# Side-chain swaps in a helical minibinder against a DUF167 domain

The starting design was an 85-residue minibinder that rested its second and third helices against a DUF167 domain-containing protein from Pirellulaceae. Every structure and outcome described here came from a structure prediction model, and binding was never measured.

Target sequence: MIEVAVHAKPGASKNVVGGTHDGRLQVRVTAPADKGKANAAIRKVLGKALSIPPSSIELISGATSRQKRFAIDADAQTADRIQNELQRLMTSG

Starting binder: SALPTAIAELVALVLLFVYLARATGGRVVRDPRFRERFLRIYRRKRRRRIREFRRQIASARGTEAHEDLVGALDSTVVRVLEKYQ

The two are predicted to dock like this:
């Protein structure tokens, strides 16, 4: 299980995953902040960026906060790939 | 088949969780042992459902709707846990 700390920017002009804000992976989504729409959008863009289904990504904290944490369920081979890609995304700012 | 049953169980578990949180004024949710047990059960059932779904992917639209539902359940669980911290 991989945990990823996210800094969310809802209401952005486009969906972008990459860079770091306060030690957290920055995720910009066009969805508004309200009623969990941002959370769903983040799962979708993060899933696309990591080439995994959004259902593999579980919100574990920050339901109403820009500072969120997600858990990713993956087998050992997939987990190595995901961690490498997360490191690349965090430095692509 | 097993897929509709697994979703129904997960939904029922979350609804029961929401009910208990509201009925006890958050008392149950603030108990760390209850929180740990509930999350262990939720994650185990969620993981099983993901595995079953992956074996039985039928269509892109069915997949998206299913993933949206799971995401909504996750968000509901976290929202309740954080409301009563």
């Amino acid at each position: 299980m991989i945990e990823v700390a996210v800094h969310a920017k809802p209401g952005a002009s486009k969906n972008v995953v990459g860079g770091t804000h306060d030690g957290r992976l920055q995720v910009r989504v066009t969805a508004p902040a309200d009623k969990g729409k941002a959370n769903a959008a983040i799962r979708k863009v993060l899933g696309k960026a990591l080439s995994i289904p959004p259902s593999s990504i579980e919100l574990i904290s920050g339901a109403t906060s820009r500072q969120k944490r997600f858990a990713i369920d993956a087998d050992a081979q997939t987990a190595d790939r995901i961690q490498n890609e997360l490191q690349r995304l965090m430095t692509s700012g | 088949s097993a897929l509709p049953t697994a979703i129904a169980e997960l939904v029922a578990l979350v609804l029961l969780f929401v009910y208990l949180a509201r009925a006890t004024g958050g008392r149950v949710v603030r108990d760390p042992r209850f929180r740990e047990r509930f999350l262990r059960i939720y994650r185990r059932k969620r993981r099983r459902r993901i595995r079953e779904f992956r074996r039985q992917i039928a269509s892109a639209r069915g997949t998206e709707a299913h993933e949206d539902l799971v995401g909504a359940l996750d968000s509901t669980v976290v929202r309740v846990l954080e409301k009563y911290q």

Helix 2 of the binder was rich in arginine. Its Arg43 and Arg47 formed salt bridges with the target's Glu58 and Asp73, while its Arg46 and Arg54 made hydrogen bonds to the target's stretch from Ser55 to Ile57. On helix 3, Glu64 and Asp68 paired with the target's Lys44, Val78 lay against the strand around Ile60, and Glu82 reached the following loop.

Each step applied one or more swaps to the parent sequence, the best design up to that point, and was judged against it.

## 1. R46M

The swap R46M in helix 2 was far inferior by the score, and the model no longer placed the binder with confidence. Arg46 had lain against the target's Glu58 and hydrogen-bonded to the backbone of Ser55 and Ile57. Methionine cannot donate such bonds, which probably mattered more than removing a positive charge near the target's Arg43.

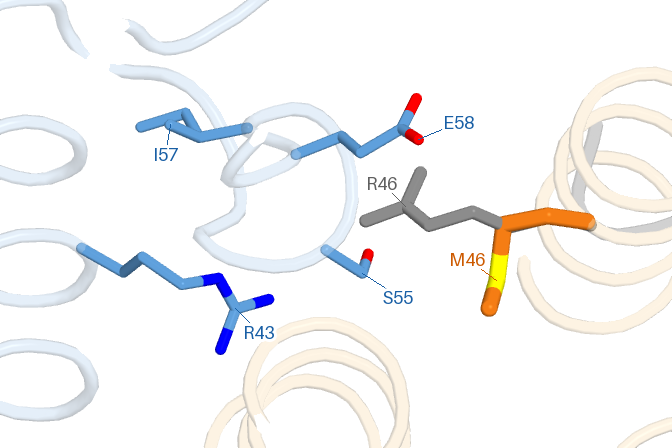
R46M overlaid on the earlier pose near target Arg43, Ser55, Ile57 and Glu58, with the old side chain gray, the new one orange and target residues blue. The close-ups each come from a single predicted structure, whose polar contacts are dashed; the discussion ignores those that don't recur across predictions.

## 2. D74E

With D74E in helix 3, the design was far inferior by the score and had no reliable pose. Asp74 had touched the target's Glu58 despite their shared negative charge. The extra methylene of glutamate may have crowded this spot or brought the two acids closer.

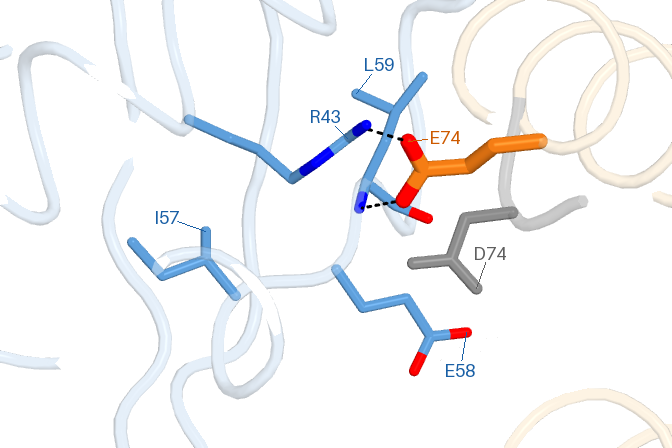
D74E with target Arg43, Ile57, Glu58 and Leu59.

## 3. E64M/E82Q

The helix 3 pair E64M/E82Q proved far inferior by the score, leaving the placement uncertain. Glu64 had formed a salt bridge with the target's Lys44, and Glu82 had rested on Ser61 while hydrogen-bonding to the backbone of Gly62 and Ala63. Both swaps removed a negative charge, and their effects could not be separated.

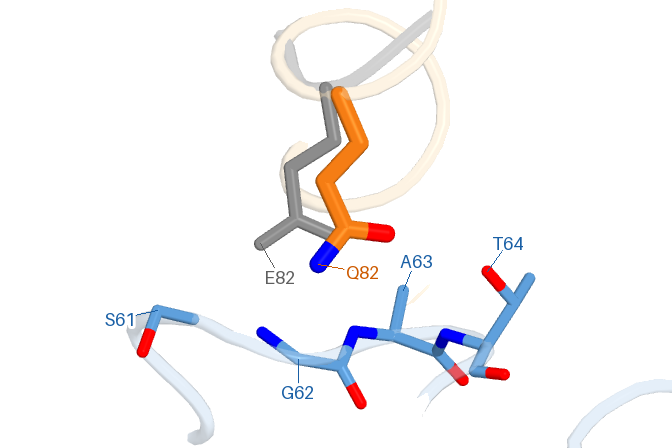
E82Q superimposed on the earlier pose, beside target Ser61, Gly62, Ala63 and Thr64.

## 4. D74E/E82M

Combining D74E with E82M gave a variant far inferior by the score, again without a dependable pose. Methionine could not reproduce the hydrogen bonds from Glu82 to the target's loop. However, D74E had been damaging enough alone, so this step said little about position 82.

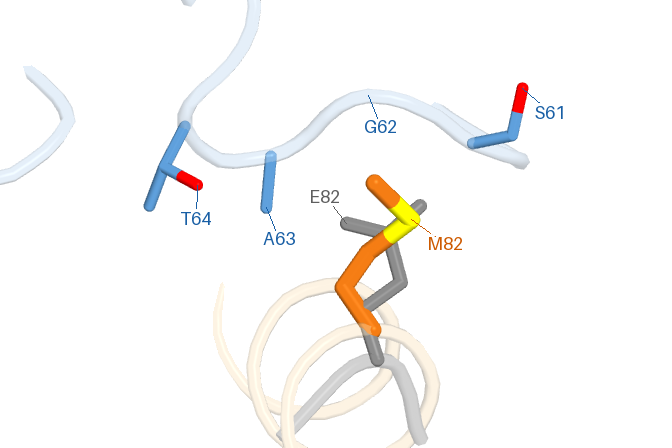
E82M set onto the earlier pose next to target residues Ser61 to Thr64.

## 5. E64D

Shortening an acid in helix 3 through E64D was inferior by the score. Glu64 had reached the target's Lys44, whereas Asp64 made no lasting contact with the target. The charge was the same, so the likely cause was insufficient reach.

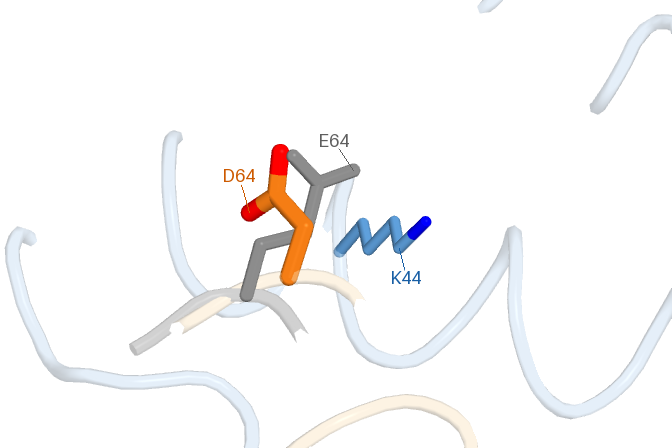
E64D and the target's Lys44.

## 6. R47Y/R54L

R47Y/R54L, both in helix 2, came out far inferior by the score, and no trustworthy pose emerged. Tyrosine lacked the charge with which Arg47 had paired with the target's Asp73, and leucine could not replace the hydrogen bond from Arg54 to the target's Ser56. Either loss, or both, could have been responsible.

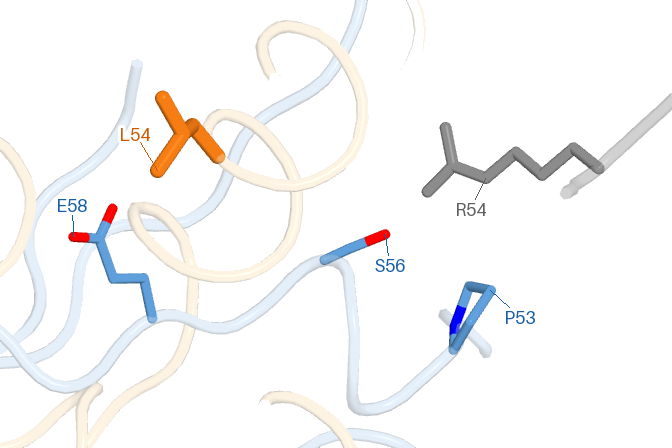
R54L overlaid on the earlier pose, with target Pro53, Ser56 and Glu58.

## 7. L39R

The helix 2 swap L39R was superior by the score and became the parent sequence. Leu39 had made no persistent contact, but Arg39 hydrogen-bonded to the backbone of the target's Ile60. A long donor side chain apparently suited the exposed carbonyl on this strand. The gain came even though the binder's Arg43 no longer packed against the target's Glu58.

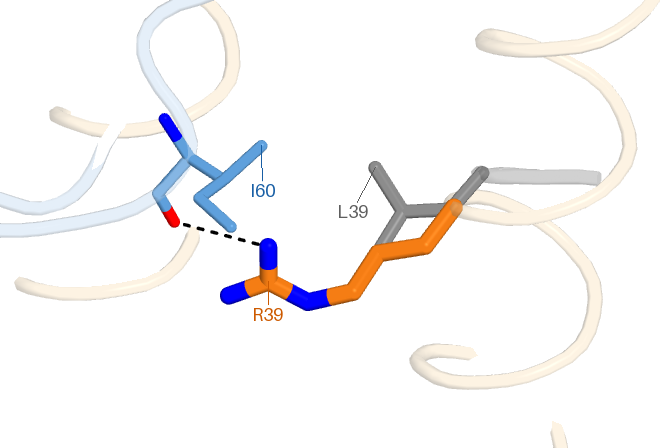
L39R beside the target's Ile60.

## 8. I7L/S75D

I7L/S75D was superior by the score, and both swaps were carried forward. Position 7, in helix 1, had no steady contact before or after. In helix 3, Ser75 had only grazed the target's Asn39, Leu59 and Ala63, while Asp75 sat against Asn39 and formed a salt bridge with the target's Arg43. That charge pair was the plausible source of the gain, although neither swap was tested alone.

Nearby, a backbone hydrogen bond to the target's Arg43 passed from the binder's Glu67 to its Gly71. The binder's Arg46 was no longer close to that like charge, but also lost its bond to the target's Ile57.

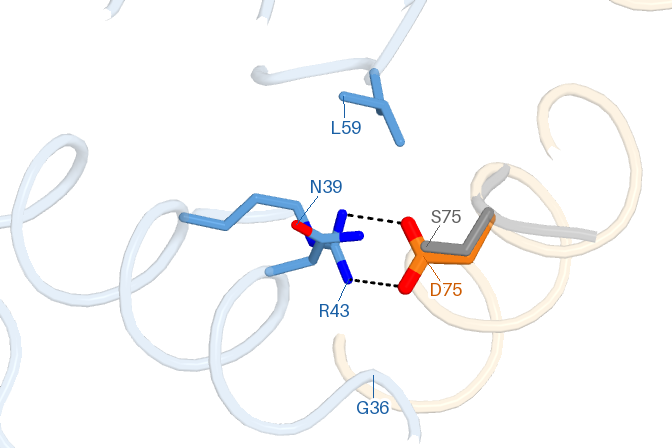
S75D among target Gly36, Asn39, Arg43 and Leu59.

## 9. V78L

Enlarging a helix 3 side chain with V78L made the design inferior by the score. Leu78 covered the same target residues as valine had, namely Leu59, Ile60, Ser61 and Ala63, while the binder's Asp74 stopped packing on the target's Glu58. The added bulk found no new partner and may have nudged the helix off the strand.

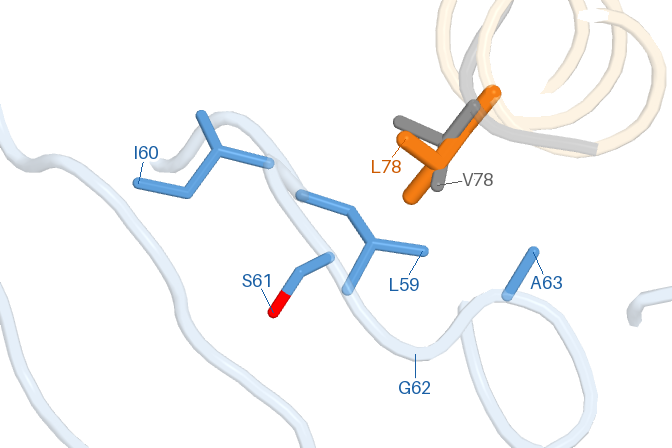
V78L against target residues Leu59 to Ala63.

## 10. R47K/E82Q

By the score, R47K/E82Q was far inferior, and the model could not settle on a pose. Lysine kept the charge that Arg47 had offered the target's Asp73, but lacked the forked guanidinium group. Glutamine kept the shape of Glu82, which had bonded to the target's loop, but lacked its charge. Conservative as they looked, the swaps were not tolerated together, and neither could be singled out.

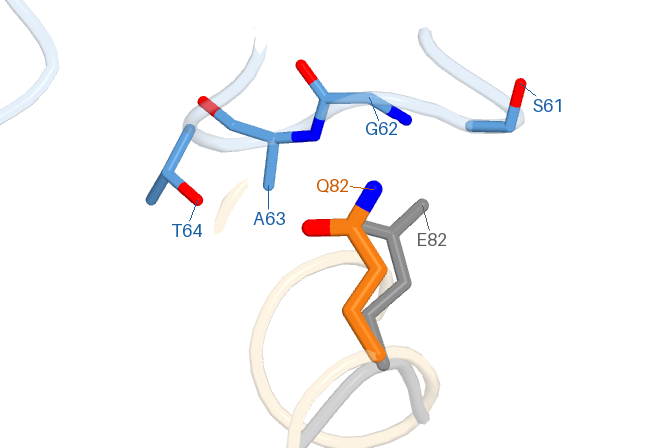
E82Q placed on the earlier pose near target Ser61, Gly62, Ala63 and Thr64.

## 11. R47E/D68E

The double swap R47E/D68E was inferior by the score. Glu47 still touched the target's Asp73, but a salt bridge had become a meeting of like charges. Glu68 preserved the bridge that Asp68 had made to the target's Lys44, making the charge reversal the likelier culprit. The binder's Arg51 took up a salt bridge with Asp73, perhaps limiting the damage.

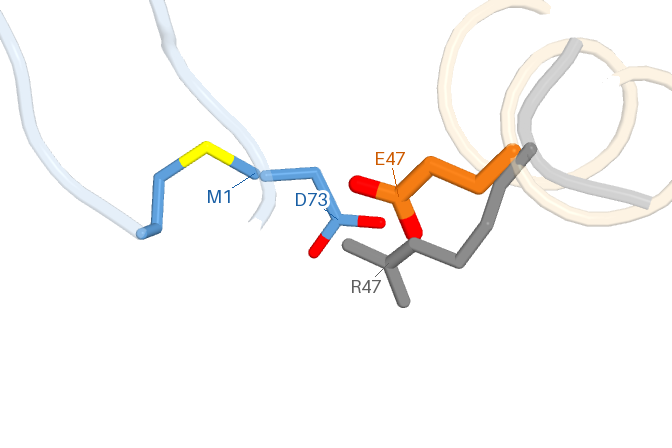
R47E with the target's Met1 and Asp73.

## 12. I57G

I57G, in the binder's loop between helices 2 and 3, was superior by the score and joined the parent sequence. Neither isoleucine nor glycine had steady contact with the target, and the binder's Arg54 and Glu67 both lost contacts with the target's Ser55. The contacts therefore did not explain the gain. Glycine may have eased the turn between the helices.

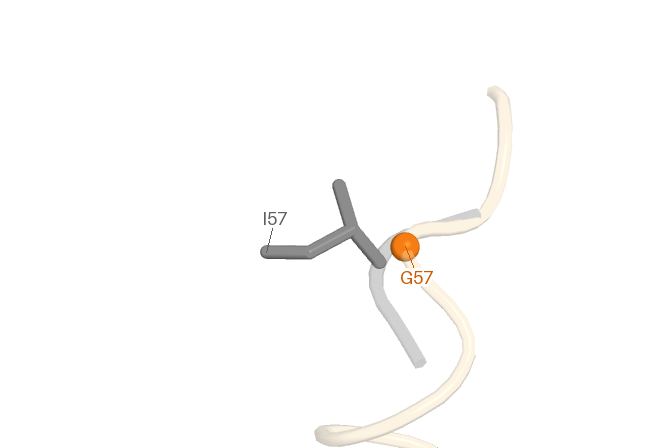
I57G, with no target residue near enough to be drawn.

## 13. E9V

The helix 1 swap E9V left the design about level by the score and was not kept. Neither the acid nor the small hydrophobic side chain engaged the target, consistent with a position away from the interface.

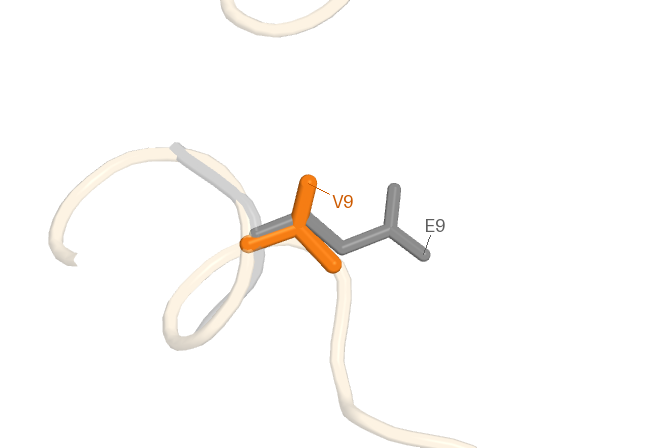
E9V, with no target residue within drawing range.

## 14. E82H

E82H, near the end of helix 3, was inferior by the score. Glu82 had rested on the target's Ser61 and bonded to the backbone of Gly62 and Ala63, whereas His82 held no steady contact. An imidazole seemed a poor substitute for a carboxylate facing backbone NH groups. A new salt bridge between the binder's Asp74 and the target's Arg43 did not make up the difference.

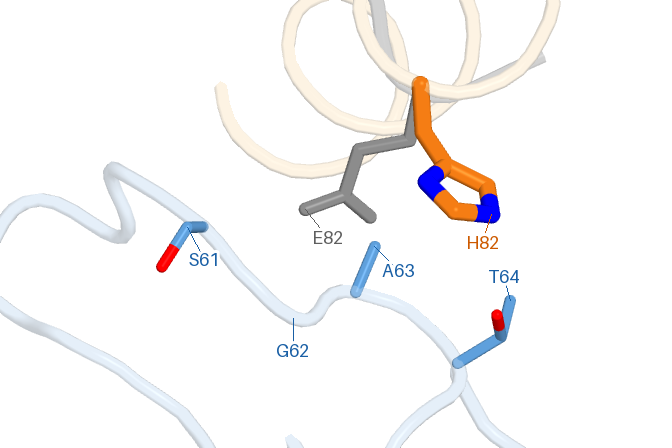
E82H beside target residues Ser61 to Thr64.

## 15. E82F

Placing an aromatic ring at the same position with E82F was also inferior by the score. Phenylalanine has no side-chain hydrogen-bond acceptor, and it kept none of the glutamate's contacts with the target. The binder's Arg79 gained contact with the target's Thr64, while its Val70 came away from Ser55. The loop appeared to favor polar bonding over hydrophobic surface.

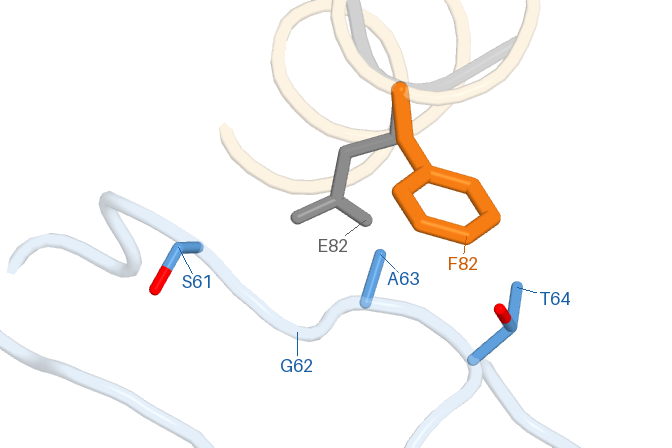
E82F near target Ser61, Gly62, Ala63 and Thr64.

## 16. D68N

D68N in helix 3 was roughly equal by the score, so the parent sequence kept its aspartate. The salt bridge to the target's Lys44 dwindled to a glancing contact, and the binder's Asp74 was no longer close in charge to the target's Glu58. Either the bridge contributed little or the two changes offset each other.

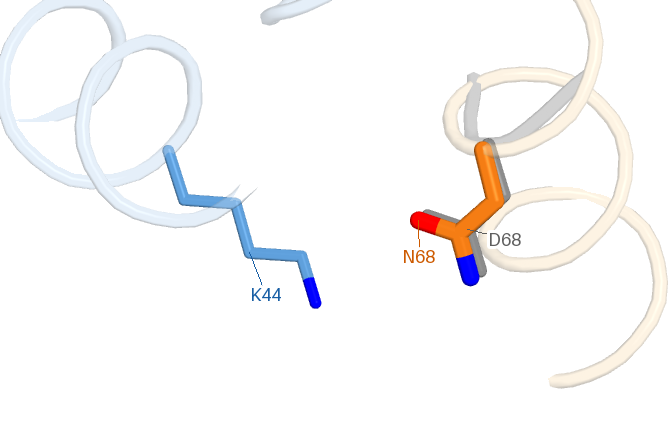
D68N and the target's Lys44.

## 17. E82R

Reversing the charge through E82R was far inferior by the score. In place of the glutamate's hydrogen bonds, Arg82 only brushed the target's Ala33, Lys35, Ala63 and Thor64-side edge of the loop at Thr64. The binder's Asp68 lost the target's Lys44, and its Asp75 lost Asn39. Bonds gained from binder Arg46 to target Ile57 and from binder Asp74 to target Arg43 did not compensate. Arginine, a donor, was presumably mismatched to a loop that offered donors of its own.

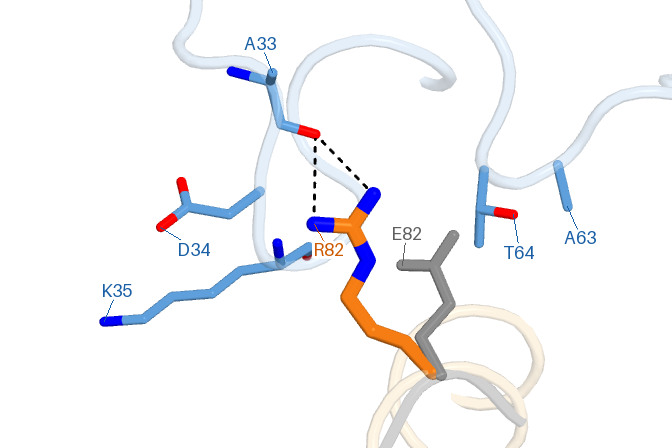
E82R with the old binder overlaid on the new pose, near target Ala33, Asp34, Lys35, Ala63 and Thr64.

## 18. R79K

The helix 3 swap R79K was essentially unchanged by the score and was not adopted. Lys79 packed against the target's Ala63 and Thr64, which Arg79 had only skimmed. The closer contact brought no evident benefit, suggesting that either basic side chain would serve.

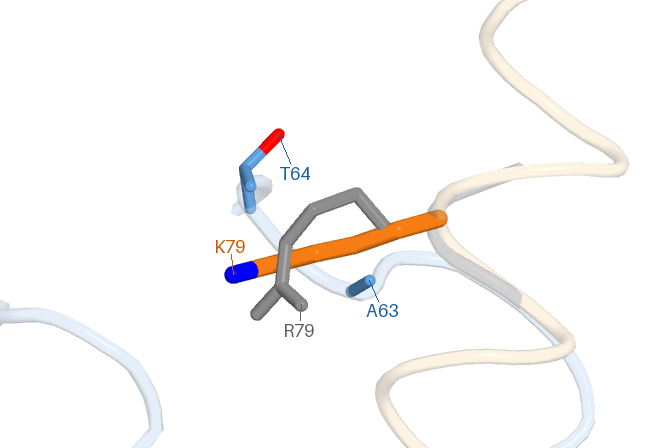
R79K beside the target's Ala63 and Thr64.

## The resulting design and what the target wants

The best design overall was the one from step 12, carrying I7L/L39R/I57G/S75D. It was far superior to the start by the score, and its interface was predicted with confidence.

Final binder: SALPTALAELVALVLLFVYLARATGGRVVRDPRFRERFRRIYRRKRRRRIREFRRQGASARGTEAHEDLVGALDDTVVRVLEKYQ

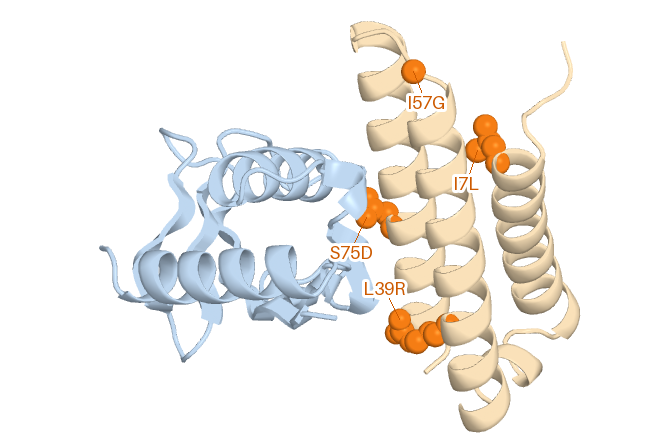
The whole final complex, with the target pale blue, the binder pale orange and side chains that differ from the start as orange spheres.

On helix 2, the predictions favored long, positively charged hydrogen-bond donors. The binder's Arg39 and Arg46 bonded to the target's backbone at Ile60 and Ser55, and its Arg43 and Arg47 paired with the target's Glu58 and Asp73. The evidence was direct at positions 39 and 46, whereas position 47 was changed only in pairs and position 43 never.

On helix 3, they favored acids of suitable length and a compact hydrophobic contact. That meant Asp75 facing the target's Asn39 and Arg43, Val78 against the strand, and Glu82 at the backbone of the target's Gly62 and Ala63. Aspartate was preferred to glutamate at binder position 74, with the reverse at position 64, although Glu64 was not among the final contacts. Away from the interface, glycine was favored at binder position 57, while positions 9, 68 and 79 tolerated the single swaps tried.

The predictions argued against removing the donor at binder position 46, enlarging positions 74 or 78, and probably putting an acid opposite the target's Asp73. Most consistently, they disfavored replacing Glu82, since every variant that did so was inferior by the score.